The target is a PIN domain-containing protein from Thermoprotei, possibly a single domain of it: MRRTSCKVLLDTSTLMLIYDGVDPIELIDDAMEAKCEYLVPEPVIDELIRLSTQGLGFKSKAARLALKYLSGKVSVISLKGKKFKTADDFIKEYVKLNPDVIVATLDEDLKNYLKKLGIRIITWWFSKRKFIEI

The starting binder is a nanobody, numbered sequentially along its chain: QVQLVESGGGSVQAGGSLRLSCAASGSNYFIIIMGWYRQAPGKQRELVAAITVFGRTNYADFVKGRFTISRDNAKNTVYLQMNSLKPEDTAVYYCKAFANPDDDLGDPDEYWGQGTQVTVSS

Predicted complex (target, then binder):
Amino acid sequence: MRRTSCKVLLDTSTLMLIYDGVDPIELIDDAMEAKCEYLVPEPVIDELIRLSTQGLGFKSKAARLALKYLSGKVSVISLKGKKFKTADDFIKEYVKLNPDVIVATLDEDLKNYLKKLGIRIITWWFSKRKFIEI
Amino acid sequence: QVQLVESGGGSVQAGGSLRLSCAASGSNYFIIIMGWYRQAPGKQRELVAAITVFGRTNYADFVKGRFTISRDNAKNTVYLQMNSLKPEDTAVYYCKAFANPDDDLGDPDEYWGQGTQVTVSS
């Protein structure tokens, strides 16, 4: 069987699962039955450093864990010198230009937007502790 | 353990420049964030700038483009180029890192340097 090539874009909500002991890349590869390429938007990295340096809450800890986890495992992506204030705005623009990308997210508003565009979505199934395509 | 050694502090007149360096040492540690904090007498320690292993940065608002943080991952060294210095920049500047052992998936620990004095005179 030819291995199917896949590109998966990770957002902050998916990366926050790392704090709960979830390995998103391993479990998404399992769900896809493939070794995918993993992409992280620049605004997601920017959000993680802000959270990491902001203080003492669990979000700060989760953000630091995510930054370590991502090192050496992902490509950080940008859009043609454009700057985006939020990761969601980046993702909404990126998928219009790259409709074959799979978006991994737990964010219900983002899921609803992506469904309207026919973009493939992978999300976390809490009770089964695995990723599923929806 | 990670050890952080700052250098490059000193005295300058207002409008001057300084370049701070912070070298991190420690085998088998991964350093995910390095940065600079400062503390003036009687004030709380505050973020100046931080940089990730990905090269993305976070600057405090008071920096206003005057300072630039950079990182040499091969040397585990962070630099703070401080331009257009003002008397209110007078403070002890501390290097900070978040790091843990390469094989540790837990929350990185916080490490601080001993600080380097920056004094800006009118």

The site is mostly helical. Target residues I45, I49, L67 and L70, with V76 from a strand, form a hydrophobic patch, flanked by acidic E42 and D46 and by basic K61, R64 and K68. The binder's CDR2 covers the patch and reaches the acids, CDR3 faces the basic residues, and CDR1 contacts target R64, L67, K68 and S71. All structures and outcomes here are model predictions, and experiments could tell a different story. Each mutant is compared with the parent, meaning the best design up to that point.

T52->I is predicted to weaken binding greatly. The parent's T52, in CDR2, rests against target I49 and L67, while the mutant cannot be placed reliably on the target. Isoleucine might seem a natural partner for those residues, but it is larger than threonine and lacks the hydroxyl, so the position may be short of room or need some polarity.

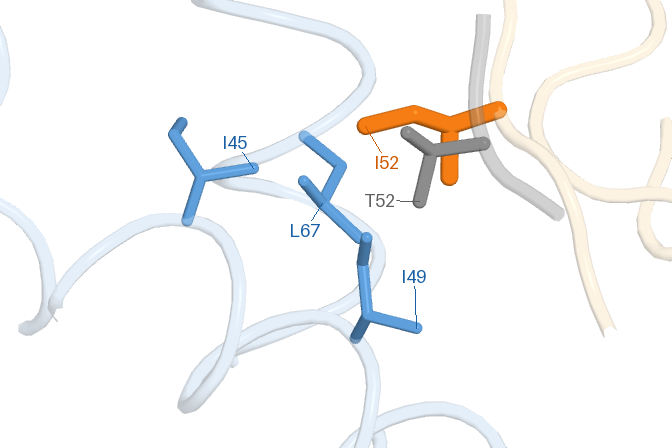
T52->I beside target I45, I49 and L67, with the old side chain gray, the new one orange and target residues blue. Here and below, any dashes link polar atoms that lie close in one sampled model; the description keeps to bonds found in a majority of the models.

I33->Y/R56->Q ranks worse than the parent. In CDR1, I33 lies against target L67, whereas tyrosine finds no lasting partner. In CDR2, R56 forms salt bridges with target E42 and D46; glutamine still contacts I45 and hydrogen-bonds to D46, but has no charge to offer the acids. The binder shifts as well, and either mutation could account for the decline.

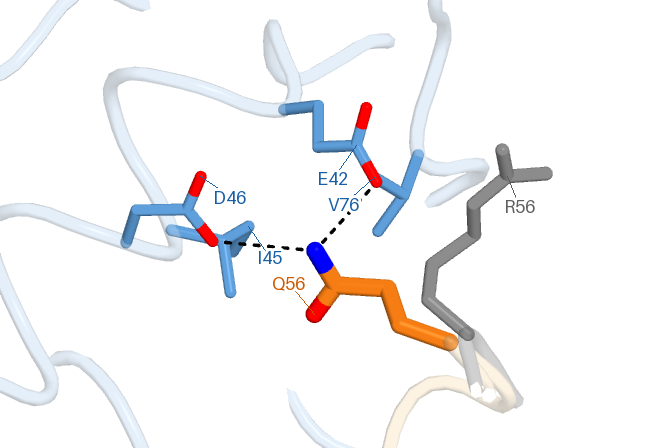
R56->Q with target E42, I45, D46 and V76, the old binder superposed on the new pose.

L105->I leaves the ranking essentially unchanged. Both side chains at this CDR3 position only graze target L65, so moving the branch point has little interface to disturb.

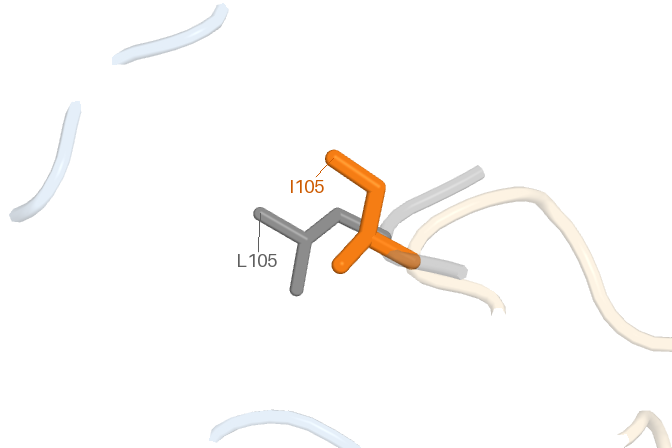
L105->I, with no target residue near enough to be drawn.

With I33->K, predicted affinity is lower. Lysine gives up the isoleucine's contact with target L67 and makes no stable replacement. The pose moves: binder F30 reaches target L67 and F98 reaches T53, but binder I32, T52 and R56 each lose a contact. Tyrosine also loses L67, which suggests that a compact aliphatic side chain suits position 33 better than a long charged or aromatic one.

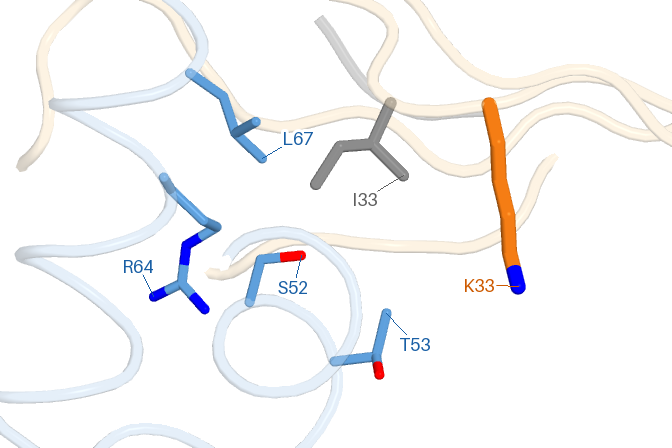
I33->K with target S52, T53, R64 and L67.

D107->A/P108->A scores far below the parent. In CDR3, D107 sits against target K61 and forms a salt bridge with R64, which P108 also contacts. The double mutant has no trustworthy bound pose. It loses both a complementary charge and the proline's restraint on the backbone, and this comparison cannot separate the two.

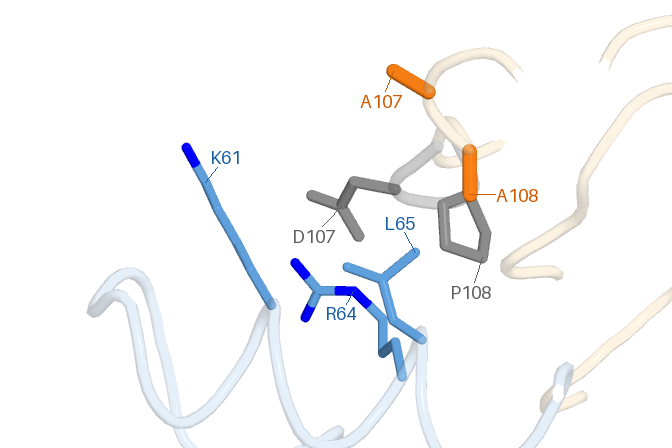
D107->A/P108->A superposed on the parent's pose, with target K61, R64 and L65.

For I32->M/F54->H, predicted affinity is much lower. The parent's I32, in CDR1, leans on target R64 and K68, and F54, in CDR2, spreads across target I45, L67, L70, S71 and V76. The mutant's placement is too uncertain to read contacts from. A smaller, more polar histidine is plausibly a poor cover for that hydrophobic patch, although the flexible methionine may contribute too.

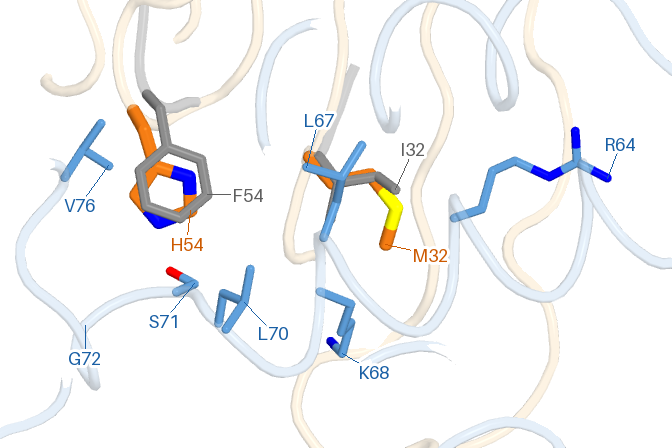
I32->M/F54->H with target R64, L67, K68, L70, S71, G72 and V76.

T57->A ranks about level with the parent. Threonine and alanine alike just brush target I49, so the hydroxyl and methyl removed from this CDR2 residue appear to do little at the interface.

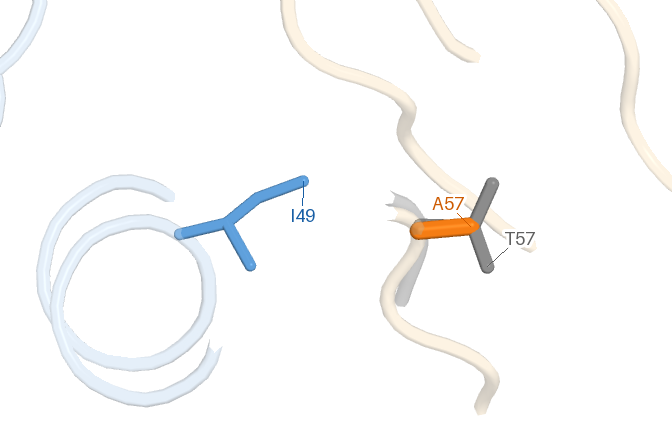
T57->A next to target I49.

A50->I/D107->E ranks far worse, and no dependable pose emerges. Binder A50, in CDR2, sits at the fringe of target I49 and T53, where isoleucine may be too bulky. Glutamate keeps the charge of D107 but carries it one carbon farther out, which could upset the pairing with target R64. Either explanation is possible, since neither mutation is tested alone.

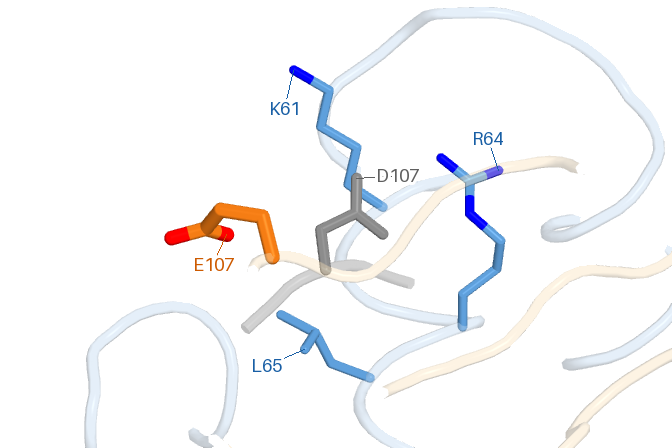
D107->E superposed on the parent's pose, with target K61, R64 and L65.

T52->D/N100->V is predicted to strengthen binding, and this mutant becomes the parent. D52 gives up the threonine's contact with target L67 and only skims I49. In CDR3, N100 hydrogen-bonds to target K68, whereas valine lies against R64, whose long aliphatic stem can suit a nonpolar neighbor. The binder resettles, gaining contacts from F30 to target L67 and from F98 to T53, while losing those from I32 to K68, I33 to L67 and F54 to S71. The benefit may come from this overall fit, and neither mutation can be credited separately.

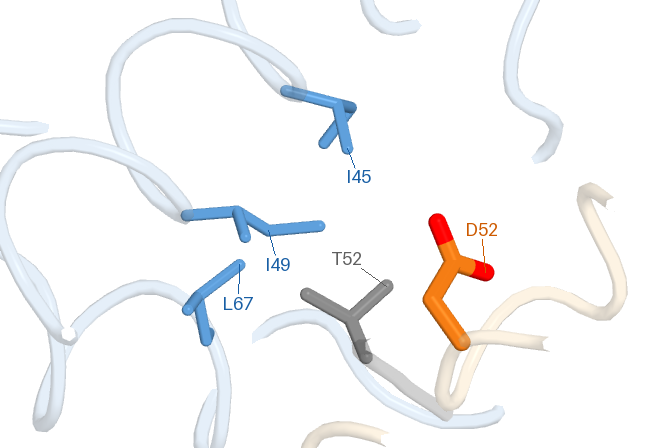
T52->D with target I45, I49 and L67.

G106->D scores above this new parent and is carried forward. The CDR3 glycine has only a glancing contact with target R64, but aspartate lies against target K61 and forms a salt bridge with it. Next door, the backbone of binder L105 gains a hydrogen bond to target R64 and the residue meets L65, while binder R56 loses some packing against E42. An acid suits this basic stretch, and replacing glycine may also steady the loop.

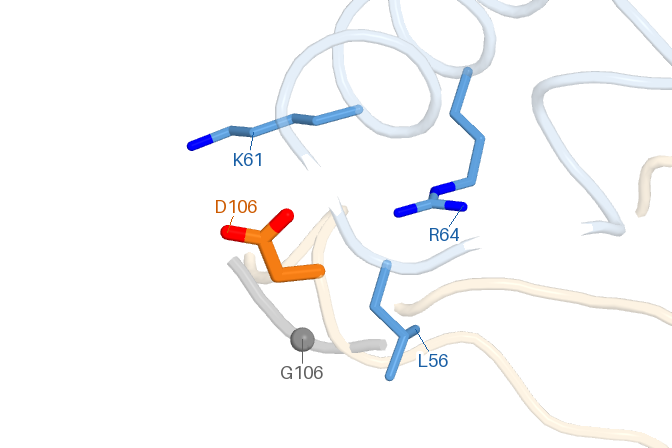
G106->D with target L56, K61 and R64.

With P108->A, predicted affinity is higher, so the alanine joins the parent. It preserves the proline's contact with target R64, and the differences appear elsewhere: binder I32 moves from target R64 to I49 and L67, and binder L105 gains K61. Removing the ring may let the loops settle more comfortably. This also points toward D107->A as the problem in the earlier double mutant, though the surrounding sequence has changed since then.

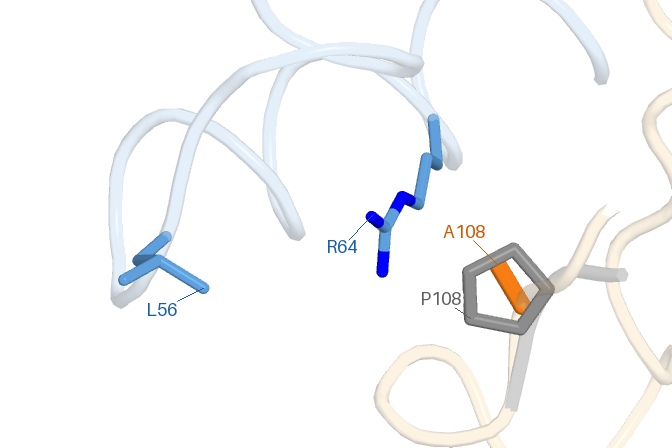
P108->A with target L56 and R64.

D102->L makes no appreciable difference to the ranking, and the parent stays. The CDR3 aspartate forms a salt bridge with target K68, whereas leucine rests against the same lysine; binder I32 also loses its contact with target I49. Lysine has a charged tip and a hydrocarbon stem, so one kind of contact may be compensating for the other.

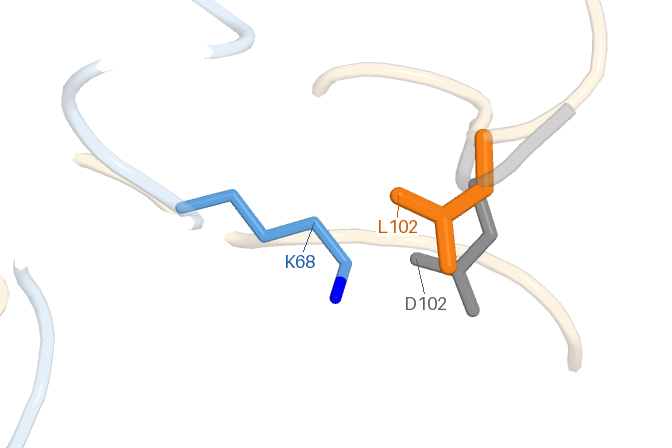
D102->L beside target K68.

V53->G scores about the same as the parent and is not kept. The CDR2 valine makes only marginal contact with target S71, and glycine makes none that persists. Binder F30 exchanges target L67 and S71 for R64, apparently at little net cost.

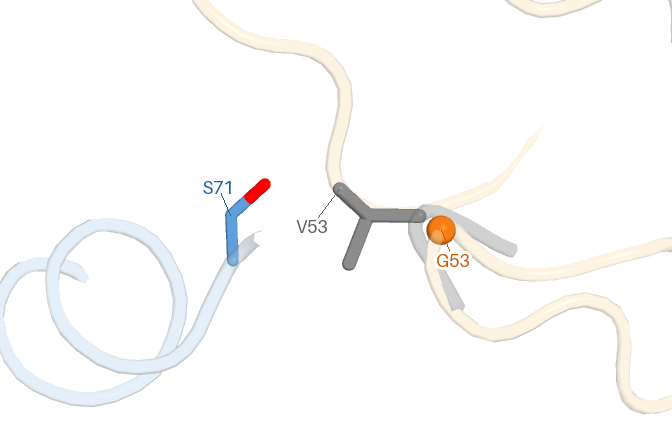
V53->G beside target S71.

I32->L leaves predicted affinity roughly where it is, so isoleucine remains. Leucine keeps the contact with target L67 but drops the one with I49. The two similar-sized aliphatic side chains seem to serve this edge of the patch about equally well.

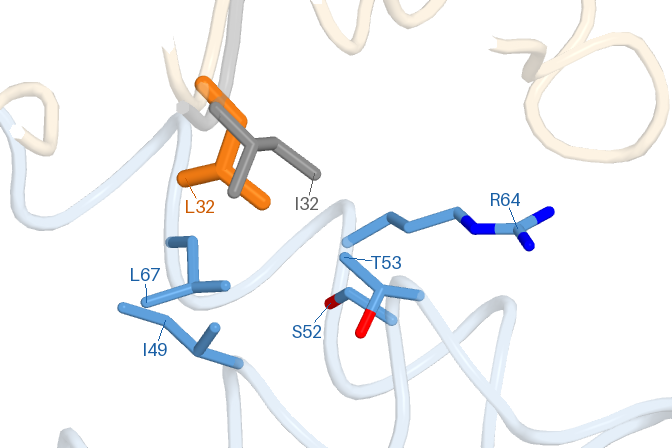
I32->L with target I49, S52, T53, R64 and L67.

L105->I, now made with the residue closer to the target, again ranks level with the parent. Isoleucine retains the contact with target K61 and the backbone hydrogen bond to R64, and adds packing against R64 and L65. The hydrogen bond needs no particular side chain, and the extra contacts bring no clear gain, so leucine stays.

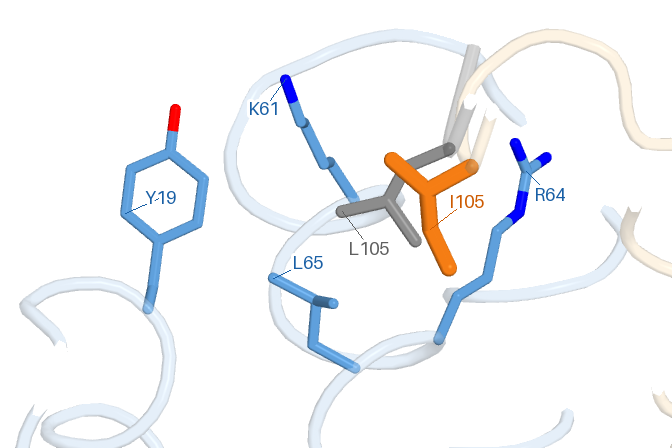
L105->I with target Y19, K61, R64 and L65.

D52->Y/R56->V is predicted to weaken binding sharply. Tyrosine contacts target I49, as the parent's D52 now does, but the short, neutral valine hardly reaches target E42 and D46. Both of the arginine's salt bridges disappear, along with its contact with I45. Binder F54 also trades target L67 for S71. The lost charge pairs are a likely cause, although the bulky tyrosine may share responsibility.

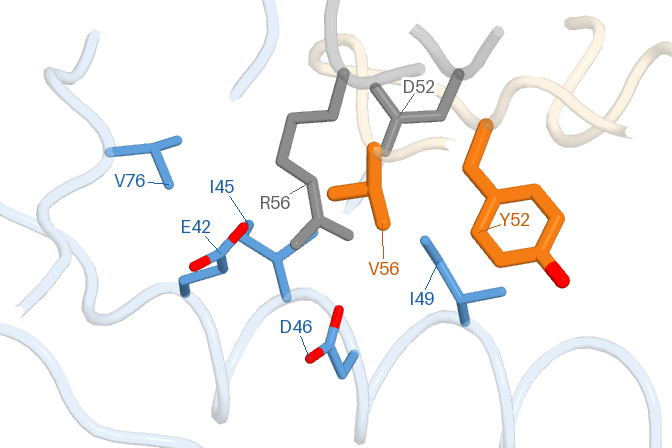
D52->Y/R56->V with target E42, I45, D46, I49 and V76.

The best design overall carries T52->D/N100->V/G106->D/P108->A. It ranks far better than the starting nanobody, and its interface is predicted with confidence: QVQLVESGGGSVQAGGSLRLSCAASGSNYFIIIMGWYRQAPGKQRELVAAIDVFGRTNYADFVKGRFTISRDNAKNTVYLQMNSLKPEDTAVYYCKAFAVPDDDLDDADEYWGQGTQVTVSS

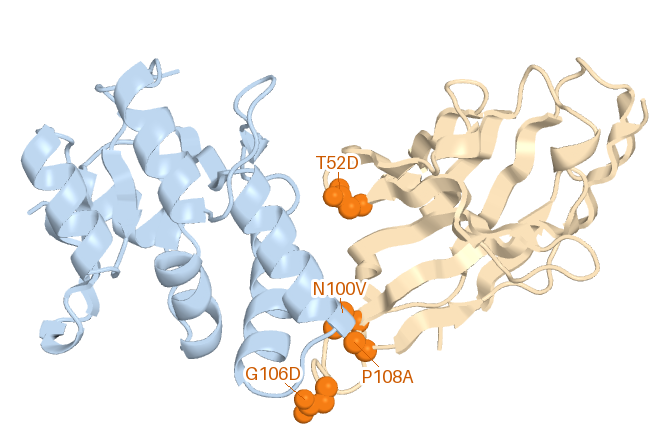
The final complex, with the target pale blue, the binder pale orange and side chains that differ from the start shown as orange spheres.

Against this target, the predictions favor a hydrophobic center with matching charges on either side. In the binder, aromatic F54 covers target I45, L67, L70 and V76, and an aliphatic isoleucine or leucine at 32 meets L67. F30 lies along target L67, K68 and S71, and F98 against S52 and T53, though neither is tested by mutation. On the acidic side, a long, positive R56 reaches both E42 and D46. On the basic side, the favored CDR3 pairs D106 with target K61, rests small nonpolar V100 and A108 against R64, and offers R64 a backbone hydrogen bond from position 105. Target K68 accepts either aspartate or leucine at binder position 102, and the changes tried at binder 53, 57 and 105 matter little.

The predictions argue against isoleucine at binder position 52, where the best design has a small polar residue, and against lysine at 33. They also suggest avoiding tyrosine at 33 or 52, added bulk at 50, histidine at 54, a neutral residue at 56 and replacement of D107, but these cautions are less certain because each rests on mutations made in pairs.